Designing a small binder for an Actinomycetes secreted protein

The binder, a 94-residue miniprotein, covers a patch on a secreted protein from Actinomycetes: an exposed strand, the glycine-rich loop that follows it, and the start of a nearby helix. All structures and binding changes here are a computer model's predictions, and none has been observed in an experiment.

Target sequence: MRKVTRLRRLGLVSAAVALGLATTPVAAYADGYDTPRSATVDGAGSTYAAGKAAAEQRARAAVLAVGHDCTPGQYDTFLTYMSPGGGTWVFRSTHQAMCVD

Starting binder: SKYLKFNSKERKKLVKLLKKARKRLRKNPNDPKVLREVREAIKEVIEILIKNIGPEIIKGGFYFDKKALEKIRKEVDDIDSKKDILRILLMLLA

Structure prediction before any mutation:
């Protein structure tokens, strides 16, 4: 017995149809998520974790400012700067997602 | 280097630890055991540097004064990016 999780919309995907199409259960975008959007932004925080999260949140917000409703997508985030005293950690994050227009 | 005023035994240990960590991380970047070893090596090097450091080290936008080094030591276990760990390691090695 196994549970297969689908990321497609809640329409029926029968095993017989999946076999004919060689469709995997791994993932597909929901209907309407057709527009690729991306943003690259900097973010900062008082710790490594906080700075990284801030950059990713700002990148997501930038994508959502245009797309409104988007897949979770992916992030490429790295440390770019650390201030004297270590009080500020700056990251650059590029976020990419598929969005509904 | 301006930061090599401590005794030669400590300097040799520092360089040896960093070079070993760099080599292991480059060879096995996805091995969690290697990442743990590199994080521990960074902590050990930082403790030696804090004891003996002059005013600051500035490398590629990183500021390695005493407070910054203490912050890195405190947070290195939370650094989950292999690229960020390697970047810090290379800056300390210089």
């Amino acid at each position: 017995m196994r549970k297969v999780t689908r990321l497609r919309r809640l329409g029926l995907v029968s095993a017989a149809v999946a076999l004919g199409l060689a469709t995997t259960p791994v993932a597909a975008y929901a209907d309407g998520y057709d527009t690729p959007r991306s943003a690259t932004v900097d973010g900062a925080g008082s710790t490594y974790a906080a700075g990284k999260a801030a950059a990713e949140q700002r990148a997501r917000a930038a994508v959502l400012a245009v797309g409104h409703d988007c897949t979770p997508g992916q992030y490429d985030t790295f440390l770019t700067y650390m201030s004297p005293g270590g009080g500020t950690w700056v990251f650059r994050s590029t976020h990419q997602a598929m969005c509904v227009d | 280097s301006k930061y090599l005023k401590f005794n030669s035994k400590e300097r040799k240990k520092l360089v040896k630890l960093l070079k070993k960590a760099r080599k292991r991380l480059r060879k096995n970047p996805n091995d969690p055991k290697v990442l743990r070893e590199v994080r521990e090596a960074i902590k050990e090097v930082i403790e030696i540097l804090i004891k003996n450091i002059g005013p600051e080290i500035i490398k590629g936008g990183f500021y390695f004064d005493k407070k910054a080094l203490e912050k890195i030591r405190k947070e290195v276990d939370d650094i989950d990016s292999k690229k960020d760990i390697l970047r810090i390691l290379l800056m300390l090695l210089a």

Each variant is made from and compared with the reference, the best design up to that point.

Would K67→Q/I72→T/E75→V hurt the binder's grip? Yes, it is predicted to weaken binding greatly. In binder helix 4, K67 rests on target G85, I72 on M82, and E75 on T47 and W89 while hydrogen-bonding to the Y48 backbone. The variant finds no reliable pose. Valine cannot make that bond and threonine is less hydrophobic than isoleucine, but no single replacement can be blamed.

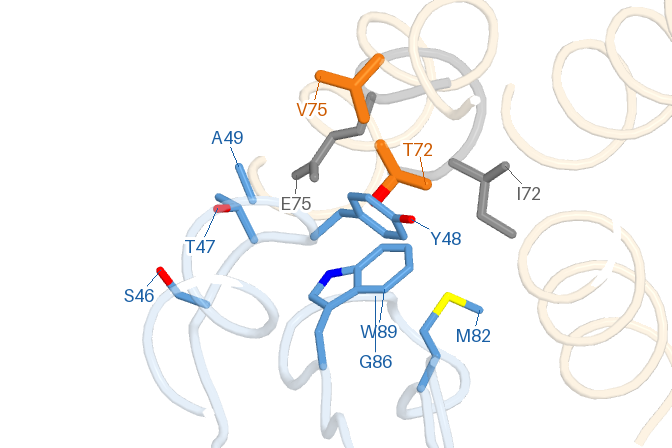
E75→V and I72→T near target Y48, M82 and W89, with old side chains gray, new ones orange and target residues blue. Here and below, any dashes link polar atoms that lie close in one sampled model; a bond that most other predictions lack is treated as absent in the text.

Assume A68→T is introduced. Is binding predicted to drop? No, it stays about level. The helix 4 alanine only grazes the target, whereas threonine meets target M82 and hydrogen-bonds to the G85 backbone. Binder F62, Y63 and F64 lose packing, which may cancel the gain. The starting design remains the reference.

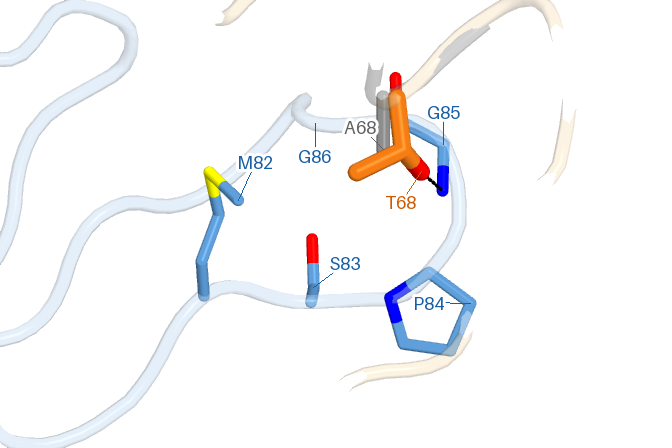
A68→T beside target M82 and G85.

Is D84→E/R87→L likely to be harmful? Yes, the predicted harm is severe. In binder helix 5, D84 hydrogen-bonds to target Y48 and the L79 backbone and lies against F78, while R87 merely brushes the strand. No dependable pose remains. Glutamate may be too long for the aspartate's niche, though the pair leaves this unsettled.

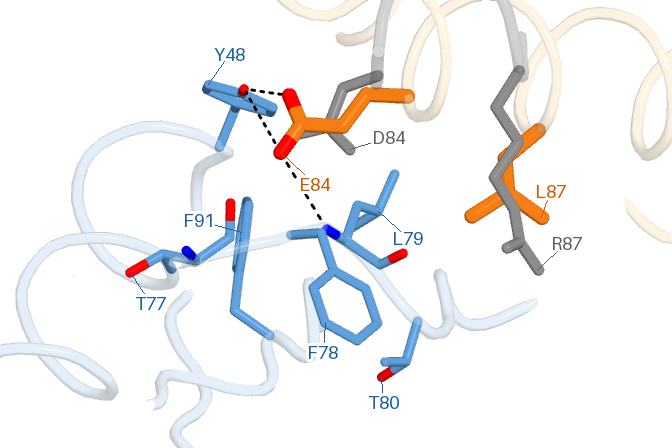
D84→E and R87→L near target Y48, F78, L79 and T80.

Briefly: Y63→I and binding? Little predicted effect. The binder's loop tyrosine lies on target S83 and P84, and isoleucine makes no lasting contact. Meanwhile binder I88 takes over from F62 against target L79. The ring seems dispensable here, but the replacement is not kept.

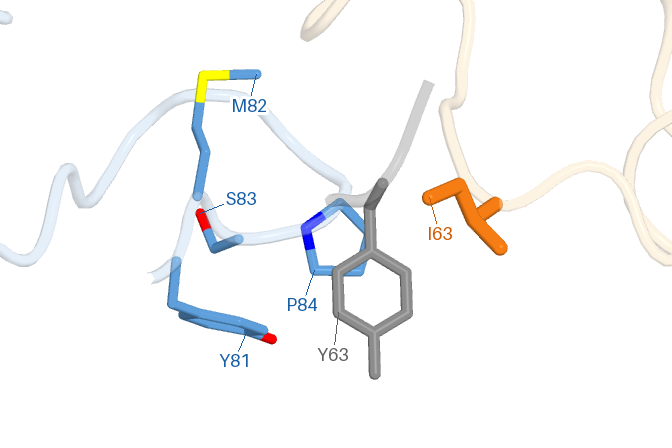
Y63→I near target S83 and P84.

Does N7→S/R24→E/K33→E reduce the binder's hold? No, the predicted hold becomes firmer. These positions, in a loop and helices 1 and 2, stay clear of the target. Binder I88 gains target L79 as F62 loses it, and binder D65 and K67 leave G85. The contacts do not explain the gain, though the reduced positive charge may matter. This variant becomes the reference.

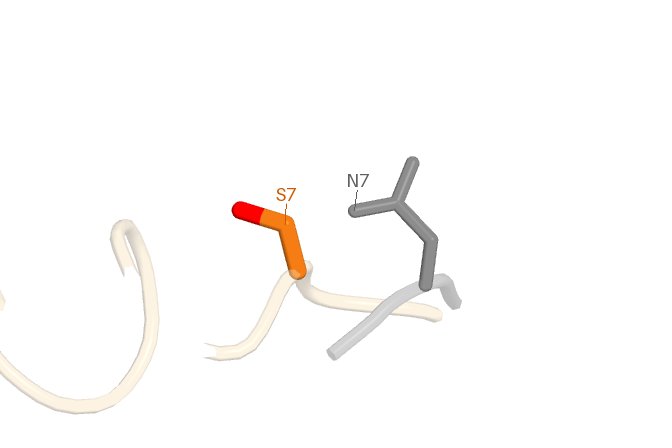
N7→S, with no target residue close enough to draw.

Would R87→F weaken binding? No, the model predicts a large improvement. In the reference, this helix 5 arginine touches target L79 and hydrogen-bonds to its backbone. Phenylalanine lies along L79, T80, Y81 and M82, and binder I88 also reaches M82. A broad nonpolar ring seems to suit this strand, outweighing the lost hydrogen bond and a lost salt bridge from binder D80 to target K52. The replacement is carried forward.

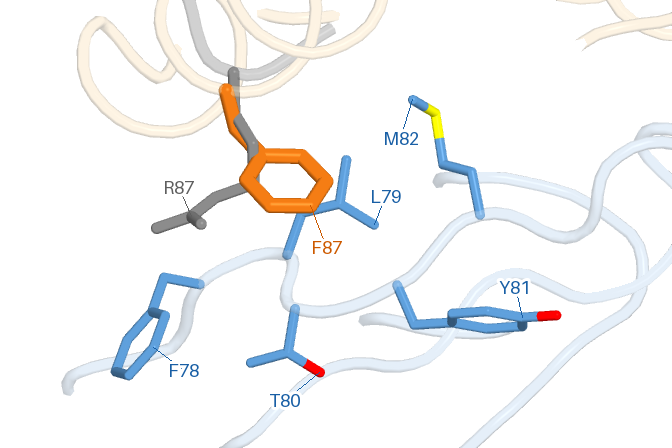
R87→F along target L79, T80, Y81 and M82.

Suppose E75→Q/I79→R is made. Is binding predicted to fall? No, it changes little. Glutamine keeps the bond to the target Y48 backbone and adds packing on Y48 and W89, but arginine gives up the loop isoleucine's contact with Y48. The pose shifts, with binder G61 and F62 engaging the strand as F64 and D65 leave target P84. Gains and losses may balance, and the reference stands.

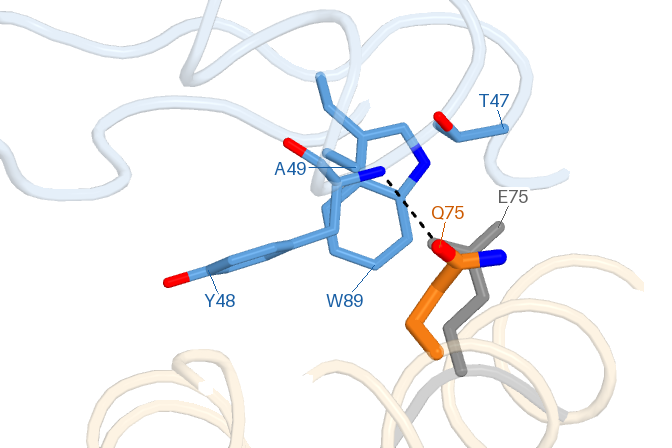
E75→Q near target T47, Y48 and W89.

Is M91→I likely to do harm? Yes, weaker binding is predicted. The helix 5 methionine reaches target M82, which the shorter, branched isoleucine does not. Binder F87 also loses M82, and K71 and I72 lose target W89. Methionine's flexible length may help this nonpolar cluster fit together.

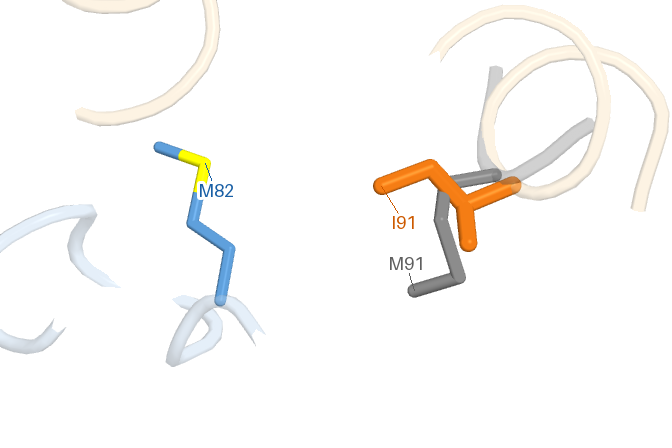
M91→I near target M82.

In short, what does L17→I/E75→N do to binding? It improves it, by prediction. Binder position 17, in helix 1, is away from the interface. Asparagine at 75 keeps the contact with target T47 and the bond to the Y48 backbone, and adds packing on Y48 and W89. Binder D80 bonds to Y48 and regains K52, although D65 and K71 lose hydrogen bonds. A compact, neutral amide may fit well here, but the credit belongs to the pair, which joins the reference.

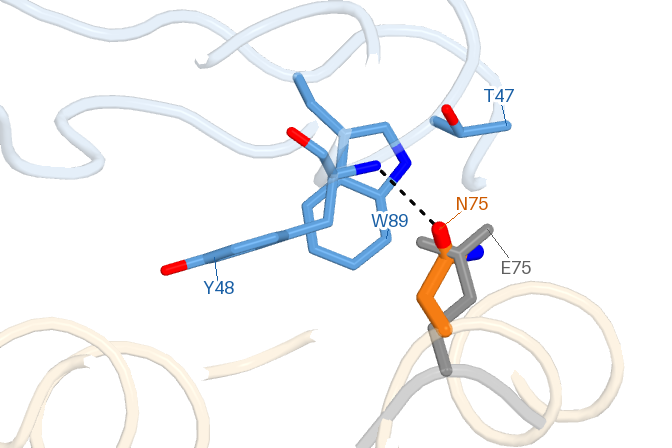
E75→N near target T47, Y48 and W89.

Does K20→E loosen the binder's hold? Yes, the predicted hold is much reduced. Neither residue at this helix 1 position touches the target, yet binder Y63 loses its bond to the target M82 backbone, I72 loses W89, and D80 loses its bond to Y48. Binder I88 gains W89. How the distant charge reversal causes this is unclear.

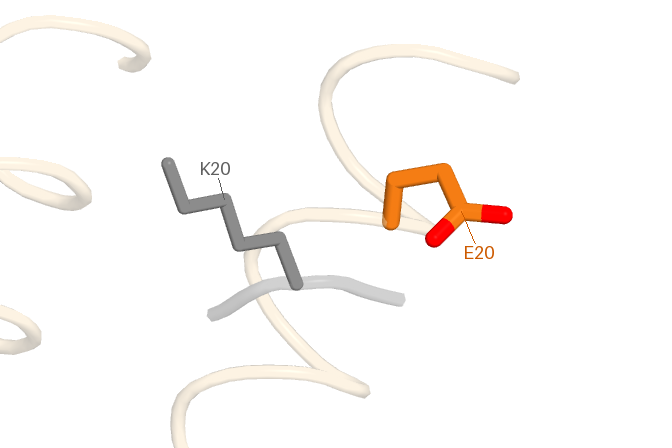
K20→E, with no target residue within drawing range.

Would Y63→W/D84→Q/F87→L hurt the grip? Yes, binding is expected to weaken sharply. In the reference, binder Y63 bonds to the target M82 backbone, D84 bonds to Y48 and L79, and F87 covers the strand. With a bulkier ring, a longer uncharged side chain and a smaller hydrophobe in their places, the model cannot settle on a pose. Any of them could contribute.

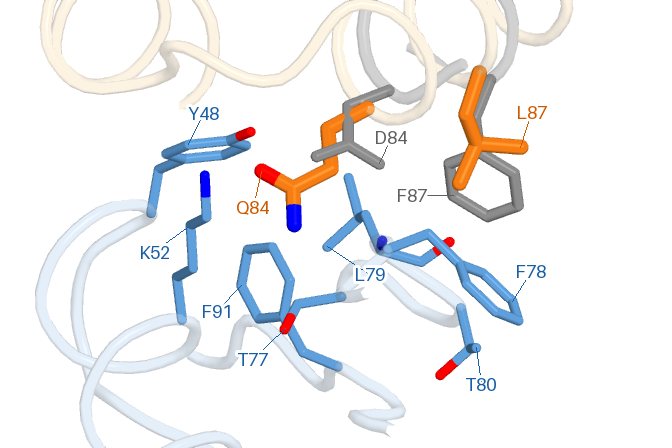
D84→Q and F87→L near target Y48, L79 and T80, with the variant laid onto the earlier design's pose.

Assume A68→I/K83→Y/I88→M is introduced. Is binding predicted to drop? Yes, steeply. Binder A68 in helix 4 sits against target G85, while in helix 5 K83 rests on F78 and I88 on L79 and M82. The variant has no convincing pose. Crowding at these close contacts is plausible, but the replacements cannot be judged separately.

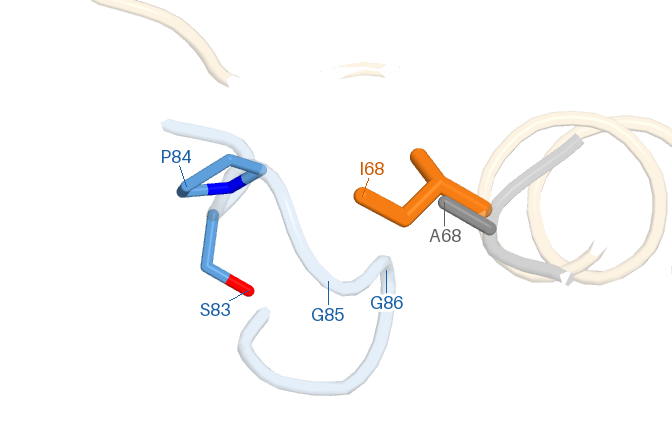
A68→I beside target P84, G85 and G86, with the variant laid onto the earlier design's pose.

Is I88→Y likely to be harmful? Yes, very harmful in the prediction. The helix 5 isoleucine nestles against target L79 and M82, and tyrosine alone is enough to leave the binder without a reliable pose. Its rigid ring and polar hydroxyl probably do not fit this greasy space.

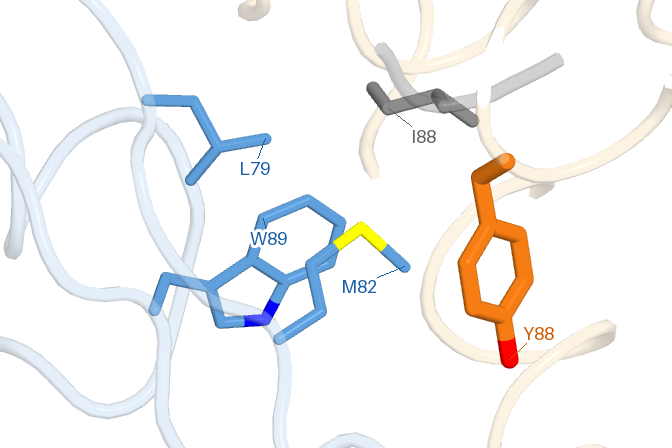
I88→Y near target L79, M82 and W89, with the variant laid onto the earlier design's pose.

Briefly: K20→E/N28→Y and binding? The pair is predicted to impair it. Neither the helix 1 site nor the loop site contacts the target, but the pose moves, taking binder Y63 and F64 off target P84 and I72 off W89. The loss is milder than with K20→E alone, for reasons the contacts do not reveal.

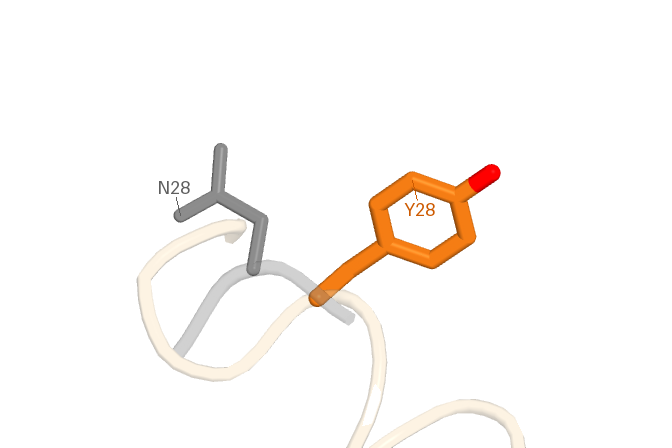
N28→Y, with the old binder laid onto the new pose and no target residue near enough to draw.

Does I79→F reduce how well the binder holds on? Yes, the modelled hold is weaker. The loop isoleucine touches target Y48, and phenylalanine reaches W89 as well. Binder D65, K71 and D80 gain hydrogen bonds, but I72 loses W89, and N75 loses T47 and its bond to the Y48 backbone. The ring may be displacing better-placed neighbours.

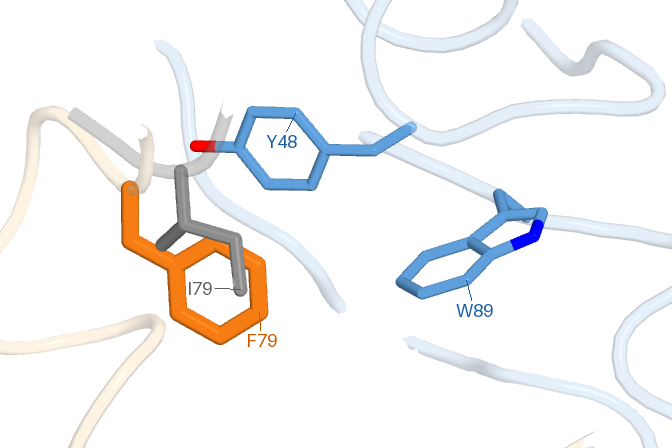
I79→F beside target Y48 and W89.

Would F64→S/F87→L hurt the grip? Yes, it is predicted to weaken binding. The binder's loop F64 covers target M82 and P84, whereas serine just skims P84. Leucine at 87 keeps L79 and T80 but misses Y81 and M82. New contacts from binder F62, I72 and I88 apparently fail to make up for the two lost rings.

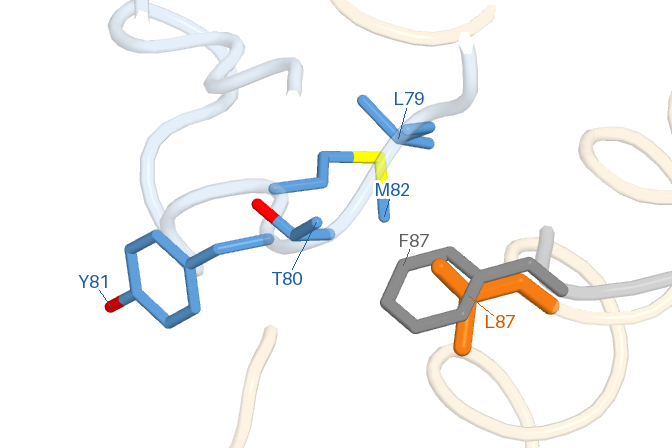
F87→L along target L79, T80, Y81 and M82.

The best design overall carries N7→S/L17→I/R24→E/K33→E/E75→N/R87→F. It is predicted to bind far better than the start, with a confidently modelled interface.

Final binder: SKYLKFSSKERKKLVKILKKARKELRKNPNDPEVLREVREAIKEVIEILIKNIGPEIIKGGFYFDKKALEKIRKNVDDIDSKKDILFILLMLLA

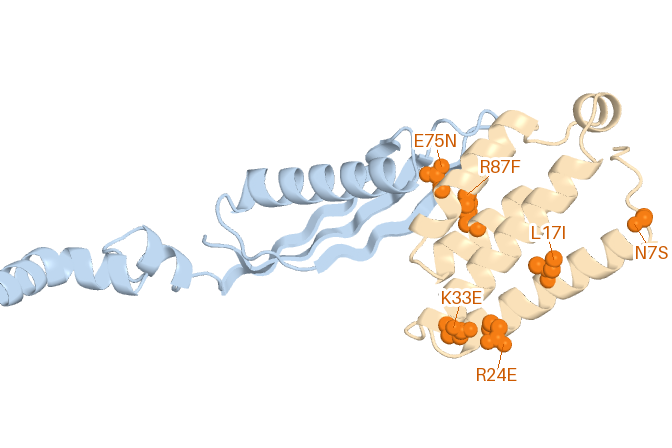
The whole final complex, with the target pale blue, the binder pale orange and side chains that differ from the start as orange spheres.

What does this target want from a binder? The predictions favor nonpolar cover for its strand from L79 to M82. Phenylalanine at binder position 87 has the clearest support, backed by a compact isoleucine at 88 and a flexible methionine at 91. Binder F64 and I72 also cover target M82, while a small A68 lies against the glycine-rich loop.

Around target Y48, they favor short polar side chains: binder N75 bonding to its backbone, D84 bonding to its side chain and the target L79 backbone, and D80 pairing with target K52. The support for N75 and D84 comes from variants with several replacements, so it is less certain.

The predictions argue against tyrosine at binder position 88, phenylalanine at 79, isoleucine at 91, glutamate at 20, and losing the rings at 64 and 87 together. Added contacts help little when they displace existing ones, and positions far from the target can still move predicted binding either way.